The acyl carrier protein of a Micrarchaeota archaeon presents a helical site where acidic side chains lie beside methionines, valines and alanines. A binder has to cover the nonpolar surface while leaving the nearby carboxylates with polar partners or water. The binder here is a nanobody, numbered sequentially along its chain rather than by an antibody scheme. All structures and binding effects described here are computed, not measured.

Target sequence: MDKKEVEKKVKGVVADVFDVSVKKLTPETDFVDDLHAKSMEIVELLAALEMEFGFRIPQRGVRDNRTVGQAVEYMYKRAKKLKK

Starting nanobody: QVQLQESGGGLVQAGGSLRLSCAASGRIFIIRGVGWYRQAPGKERELVATIFSGGYTNYADSVRGRFTIARDNAKNTVYLQMNSLNPEDTAVYYCNALIRLSPNSPLEHYWGQGTQVTVSS

The two are predicted to dock like this:
């Protein structure tokens, strides 16, 4: 799974969960400051990403990754490590 | 209690089609997303297709262009239309749904029991 595919998956899920156009998402988009995420939306995002990627995401992956770009990079590295 | 029931599996010749259904029953506040998975004997379970409540869908490369996931919200049912089947599609197919039972409940995964799809050459 290459990084462009990971980006499409992450942006697709984020756009779906937060009910925004995928075109408005940039690597600098901040989940809290720009998308107004609260604890519930973060939990829903994680569950949806786990479903889309087929692997579990540890809580530190949430804590350390505040932007869409950081989420894409994290998911890409994790998918490569898990061979998915 | 929520239950997921797959149906529509069976034996079909290569090149044929099947439509799988995943029907959810019980008290449900929202279905965040539904995924179809498959597992062939001796292989790891793999994600085949996803559909989320906002309309986002995605497919595994091995089925893209042949399979279509769709939902009927009035029936709380998700369908997987499988066209141009080949023997490599032979597997038990499972649905998984992310469901919140009530406004204050956590989002949980629910699994069906599976339905066998067998594609003969």
């Amino acid at each position: 799974m290459d990084k462009k595919e990971v980006e499409k998956k992450v942006k697709g899920v984020v756009a779906d969960v937060f009910d925004v156009s995928v075109k408005k998402l940039t690597p600098e988009t901040d989940f809290v400051d720009d998308l107004h995420a609260k604890s519930m939306e973060i939990v829903e995002l994680l569950a949806a990403l786990e479903m889309e990627f087929g692997f579990r995401i540890p809580q530190r992956g949430v804590r350390d990754n505040r932007t869409v770009g950081q989420a894409v990079e994290y998911m890409y590295k994790r998918a490569k490590k898990l061979k998915k | 209690q929520v239950q997921l029931q797959e149906s529509g599996g069976g034996l079909v010749q290569a090149g044929g089609s099947l439509r799988l259904s995943c029907a959810a029953s019980g008290r449900i506040f929202i279905i965040r997303g539904v995924g179809w998975y498959r597992q062939a004997p001796g292989k790891e379970r793999e994600l085949v297709a996803t559909i989320f409540s906002g309309g986002y869908t995605n497919y595994a490369d091995s089925v893209r262009g042949r399979f279509t996931i769709a939902r009927d919200n009035a029936k709380n049912t998700v369908y997987l239309q499988m066209n141009s089947l080949n023997p490599e599609d032979t597997a038990v197919y499972y649905c998984n749904a992310l469901i919140r039972l009530s406004p204050n409940s956590p989002l949980e995964h629910y699994w069906g029991q599976g339905t066998q799809v067998t594609v003969s050459s």

In the starting model, the binder's CDR2 loop hydrogen-bonds to target D16 and E52, while its F52 and Y56 lie against the helices. Binder R32 in CDR1 forms salt bridges with target D16 and E44, and CDR3 reaches target M40, E44, A47 and M51. Each candidate makes one swap in the baseline, the best design so far.

T57I, in CDR2, is predicted to be tolerated. Neither threonine nor isoleucine keeps a contact with the target, so the extra hydrocarbon has nothing there to cover. Binder R32 and Y37 pick up hydrogen bonds to the target backbone, to no net effect, and the baseline stays.

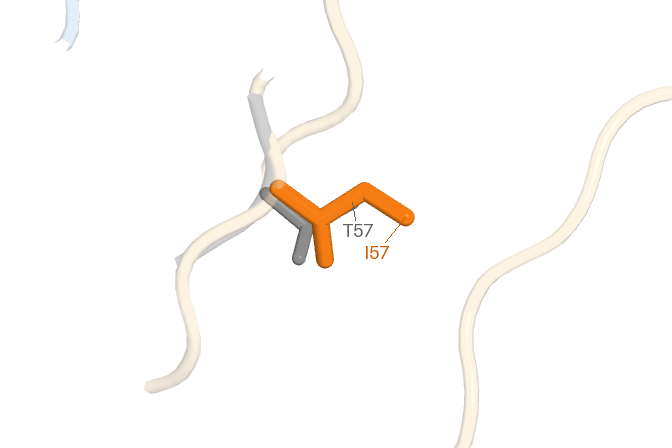
T57I, with no target residue near enough to draw; in the close-ups, old side chains are gray, new ones orange and target residues blue. Each close-up shows one of several predicted models, with close polar atoms joined by dashes; the description keeps to bonds found in a majority of the models.

G33I, in CDR1, is expected to make little difference. Glycine only grazes target M51, whereas isoleucine packs against both A48 and M51. However, binder F52 loses its contact with M51 and Y56 lets go of target E52, so the new bulk may simply trade one set of contacts for another. The swap is not kept.

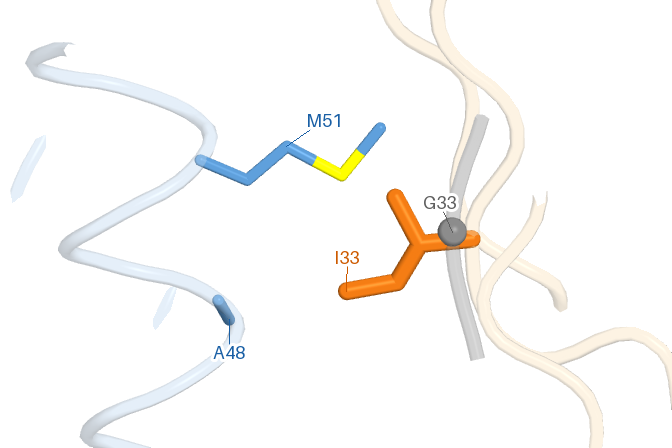
G33I beside target A48 and M51.

G35P, also in CDR1, is predicted to be severely damaging. Glycine sits at the edge of target M51, and with proline no reliable bound arrangement emerges. Proline removes a backbone NH and restricts the chain, which could disturb the strand supporting the binding face. Glycine stays.

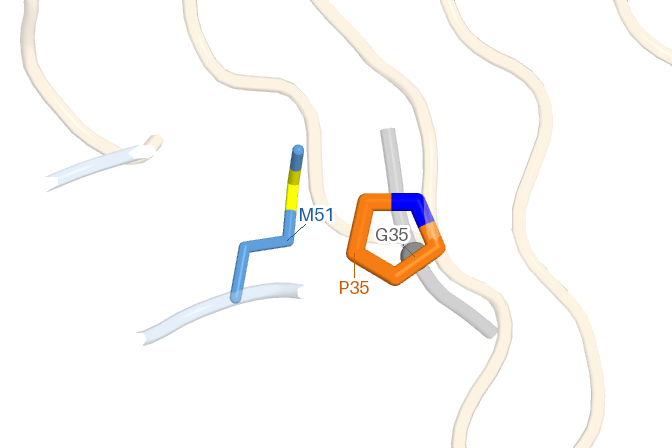
G35P near target M51.

H109F, in CDR3, brings a predicted gain. Histidine has no lasting contact, but phenylalanine settles against target M51, while binder L98 gives up its own contact there. Binder R32 also engages target D16 more closely. A nonpolar ring suits methionine's flexible thioether side chain, which plausibly explains the benefit. This candidate becomes the baseline.

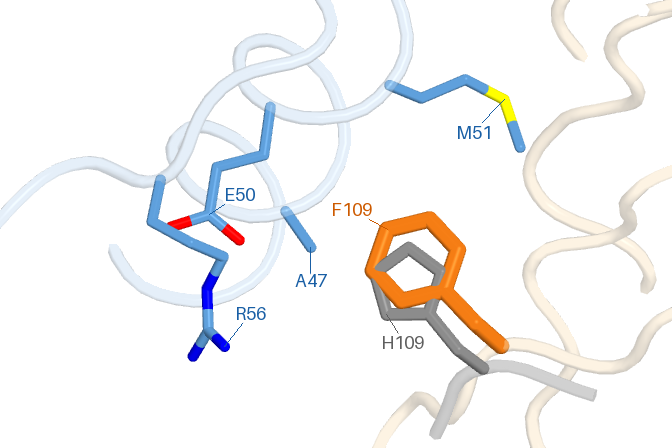
H109F with target A47, E50, M51 and R56.

N104Y, in CDR3, leaves predicted binding about the same. Both asparagine and tyrosine stay clear of the target, so this ring has no surface to work on. The baseline is unchanged.

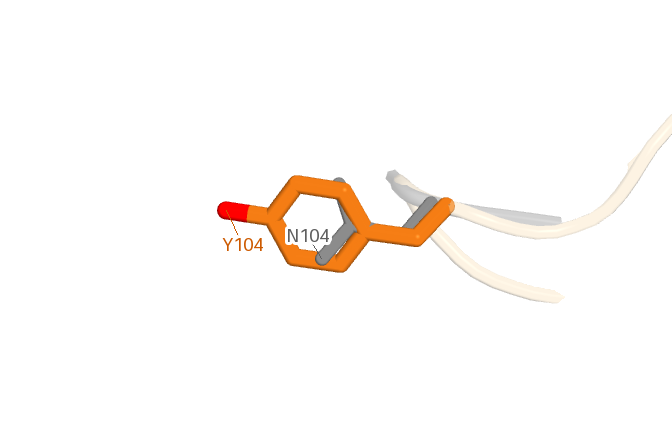
N104Y, with no target residue close enough to show.

L107P, in CDR3, is predicted to be advantageous. Leucine rests on target E44; proline keeps that contact and adds V43, and binder R100 packs more against target M40 and E44. The compact ring offers a nonpolar face to valine and may also steady the loop in a useful shape. P107 joins F109 in the baseline.

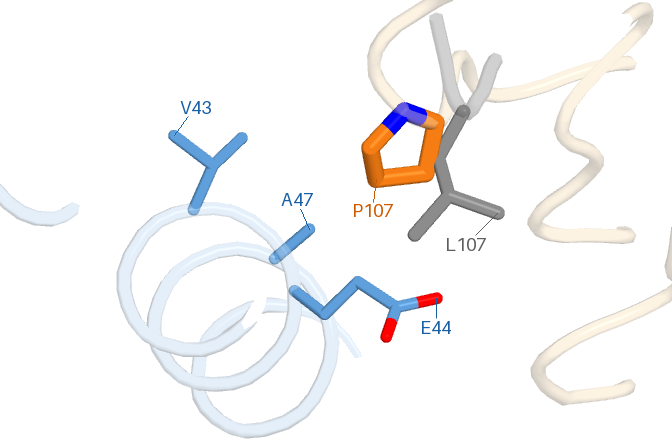
L107P against target V43, E44 and A47.

For N96S, at the base of CDR3, the prediction is essentially no change. Asparagine and serine both just brush target M51, and neither hydrogen-bonds to the target, so shortening the polar side chain appears to cost nothing. N96 remains.

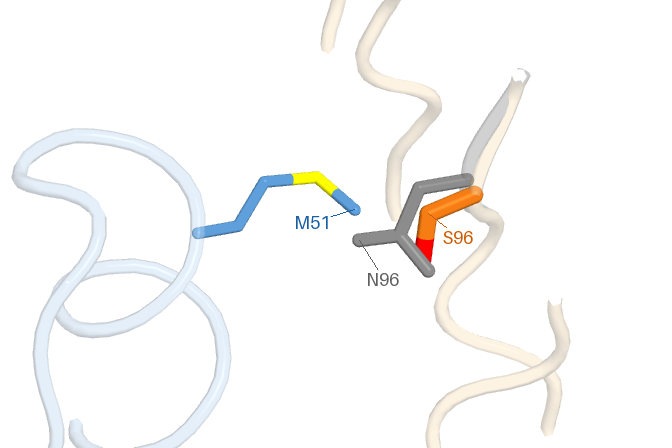
N96S near target M51.

G54R, in CDR2, is predicted to be tolerated, with no real gain. Arginine preserves glycine's backbone hydrogen bond to target D16, bonds to the backbone of D16 and V17, and forms a salt bridge with D19. Binder S53 gains a backbone bond to D16 too. The price of ordering and desolvating a long, charged side chain may cancel these additions. The baseline keeps glycine.

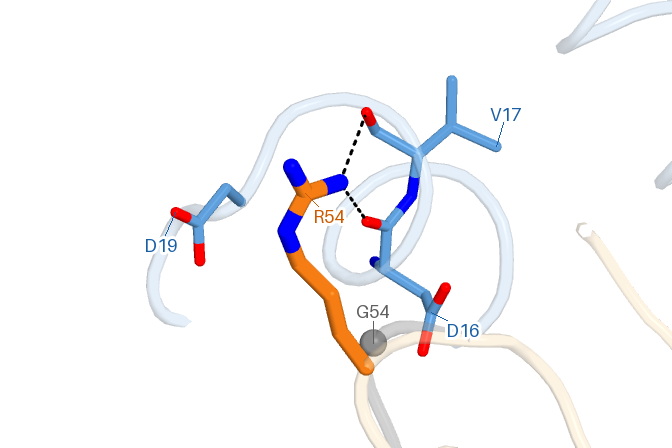
G54R with target D16, V17 and D19.

N58K, in CDR2, produces a large predicted loss. Asparagine hydrogen-bonds to target E52, while lysine merely lies against E52 and K9. Although lysine might seem a natural partner for glutamate, no salt bridge forms, and placing its positive charge beside target K9 is a likely liability. The candidate is dropped.

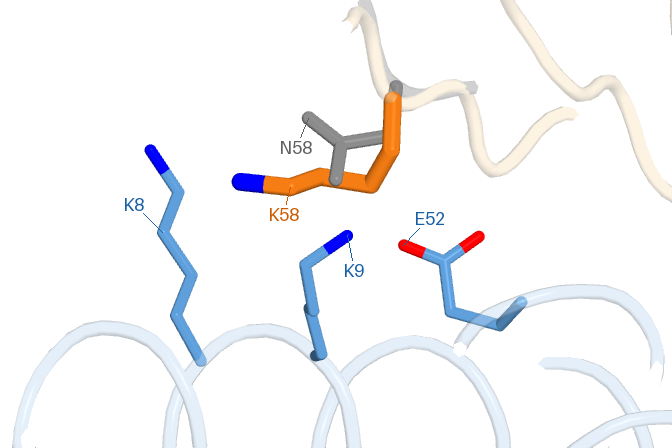
N58K among target K8, K9 and E52.

L98P, in CDR3, is expected to hurt. Leucine covers target A47 and A48, but proline reaches only A47. Alanines leave shallow hollows on a helix that a longer nonpolar side chain can fill, and proline may both fall short and strain the backbone. New packing by binder T50 and F109 does not compensate, so leucine stays.

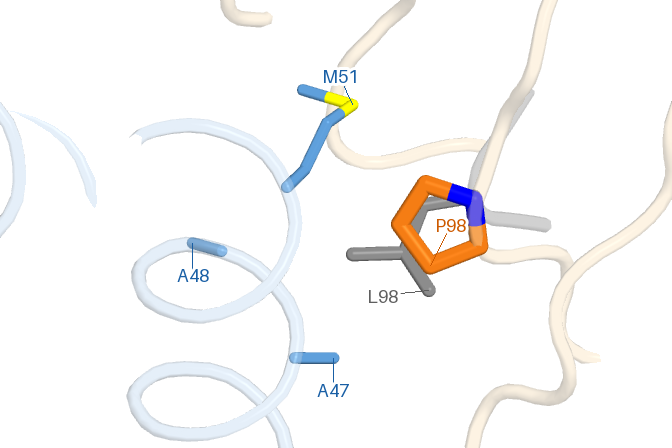
L98P facing target A47, A48 and M51.

N58G is predicted to be tolerated. The hydrogen bond to target E52 disappears and glycine scarcely reaches that residue, while the binder's framework residues E44 and R64 form salt bridges with target K84 and E5, respectively. These may offset the loss. Still, the result suggests that lysine's trouble at this position comes from its charge or bulk more than from the missing bond. The baseline retains N58.

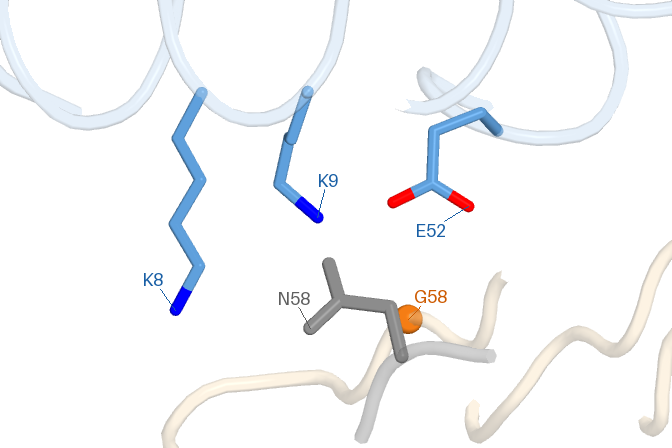
N58G with target K8, K9 and E52.

With N96V, binding is expected to hold about steady. Valine turns a glancing contact with target M51 into real packing, and binder L98 regains M51 as well. Since binder F52 and F109 already cover that methionine, further burial may be worth little. The swap is not carried forward.

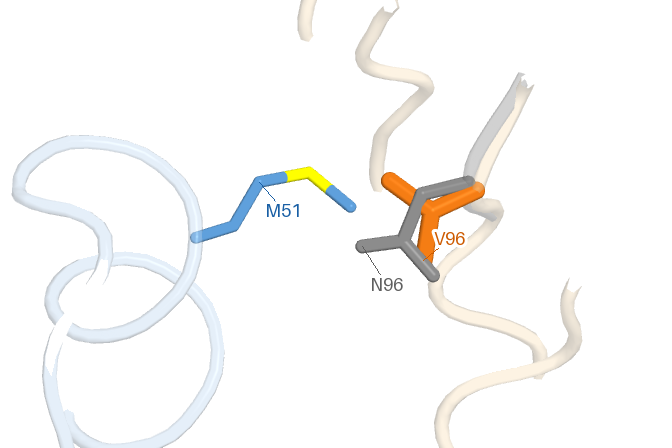
N96V beside target M51.

S53K, in CDR2, is expected to help. Serine hardly meets target D16, whereas the lysine residue hydrogen-bonds to it through its backbone, and binder R32 gains packing on target E44. No salt bridge to the lysine appears, and the same backbone bond accompanies G54R without benefit, so the contacts explain the result only partly. General attraction to this acidic patch may contribute. K53 enters the baseline.

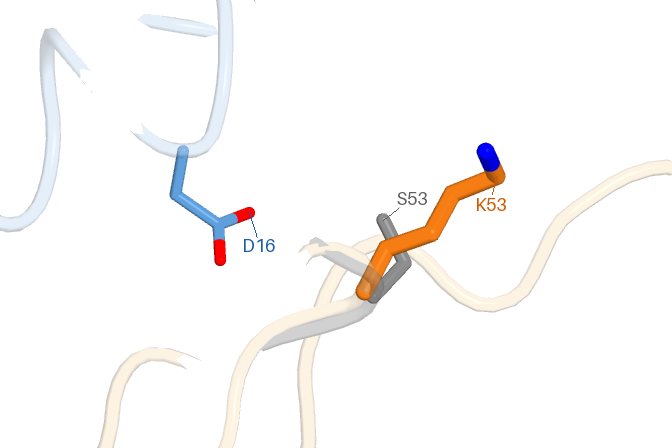
S53K next to target D16.

P106A, in CDR3, has no appreciable predicted effect. Proline and alanine both skim target M40 and V43, which suggests that this position needs neither the ring's surface nor its rigidity. The baseline stands.

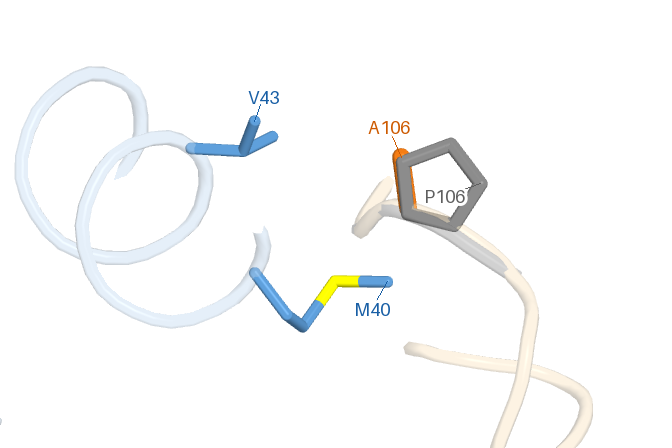
P106A near target M40 and V43.

V34K, in CDR1, is predicted to be damaging. Both residues only graze target M51, but binder Y56 loses its packing on target E52. This position typically points into a nanobody's core, where a charged lysine would fit poorly, so the harm is probably indirect. Valine is retained.

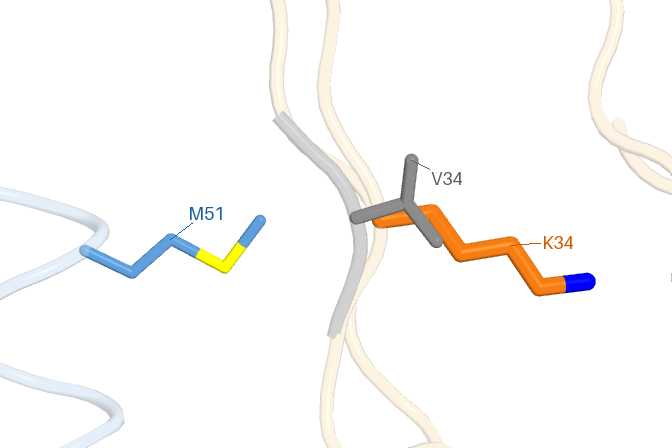
V34K near target M51.

R100K, in CDR3, is predicted to be tolerated. Lysine keeps arginine's salt bridge and packing with target E44 but no longer reaches M40. Binder R32, K53 and P107 also shed contacts, with little consequence. The charge pairing seems to matter more than which basic residue supplies it. R100 stays in the baseline.

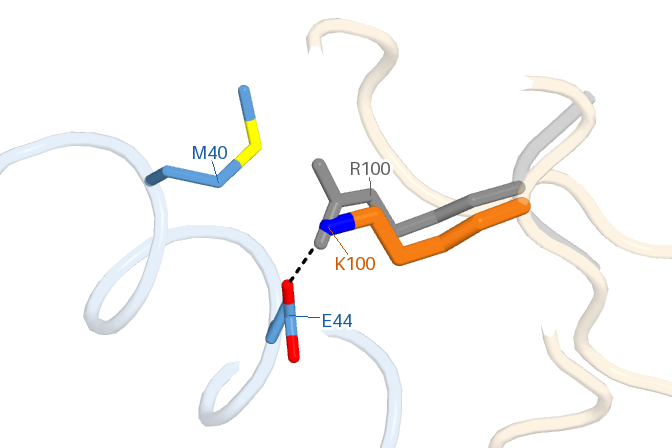
R100K with target M40 and E44.

T50L, in CDR2, comes out about even in predicted binding. Threonine's hydrogen bond to target E52 gives way to leucine packing on M51. Binder L47 and F52 lose contact with E52, and K53 loses its bond to target D16. The added nonpolar contact may balance these losses, and the swap is not adopted.

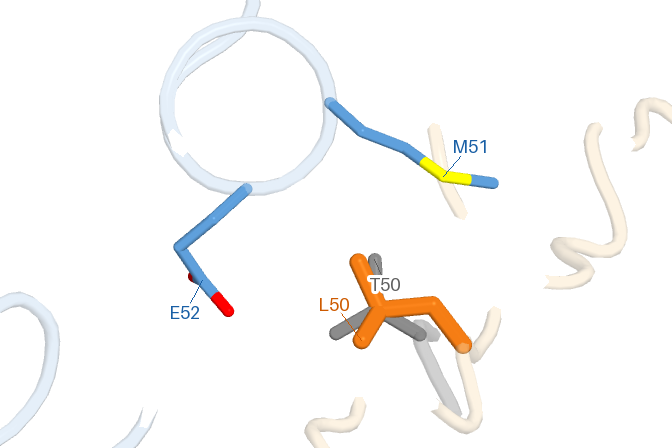
T50L with target M51 and E52.

G35D brings a large predicted loss. Aspartate presses on target M51, which glycine barely reaches, setting a carboxylate against a nonpolar side chain. Binder R32 loses its salt bridge and packing with target E44, and framework L47 leaves target E52. Since proline fares badly here too, the position may have little room for anything beyond glycine, with charge burial an added cost for aspartate. The candidate is set aside.

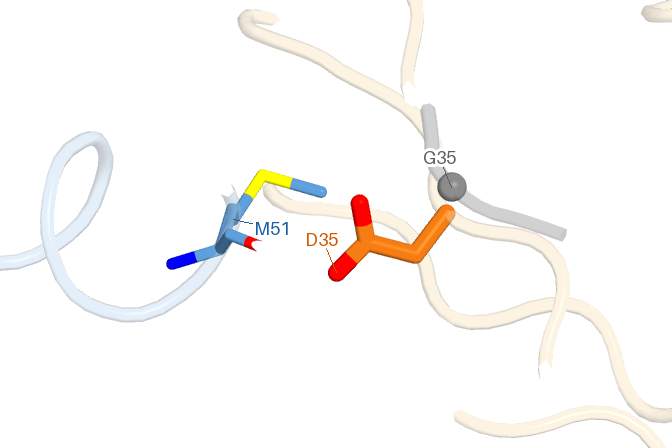
G35D against target M51.

The best design overall carries H109F, L107P and S53K. Its predicted binding is far better than that of the starting nanobody, and its interface is modelled with confidence.

Final sequence: QVQLQESGGGLVQAGGSLRLSCAASGRIFIIRGVGWYRQAPGKERELVATIFKGGYTNYADSVRGRFTIARDNAKNTVYLQMNSLNPEDTAVYYCNALIRLSPNSPPEFYWGQGTQVTVSS

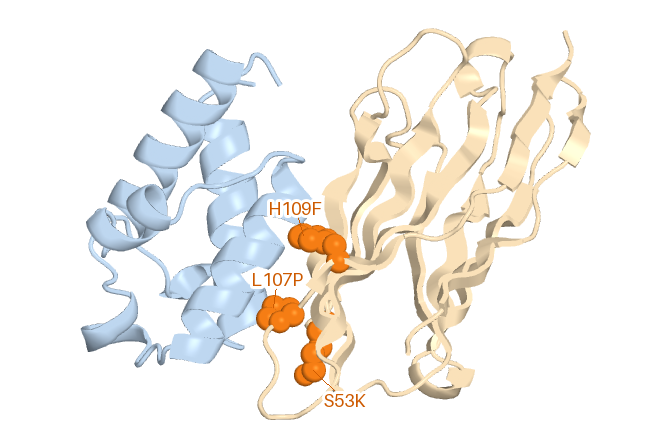
The whole final complex, with the target in pale blue, the binder in pale orange and side chains that differ from the start as orange spheres.

For this target, the predictions favor a nonpolar center with polar anchors around it. Binder F52 and Y56 lay aromatic rings over the surface around target V13, with F52 extending to A48 and M51; neither is tested by a swap. In CDR3, the favored residues are phenylalanine at 109 on target M51, leucine at 98 across A47 and A48, and proline at 107 against V43 and E44. Around them, binder R32 pairs with target D16 and E44, arginine or lysine at 100 pairs with E44, and the backbone of binder residues 53 to 56 holds D16, with lysine preferred to serine at 53. Binder T50, Y56 and N58 hydrogen-bond to target E52, though each of those bonds can be lost without a net predicted penalty.

The predictions argue for keeping glycine at binder position 35, and against lysine at 34, lysine at 58 near the target's own lysines, and proline at 98. Extra contacts from positions 33, 54 and 96 bring no expected benefit, nor do the larger side chains tried at 57 and 104, which never engage the target.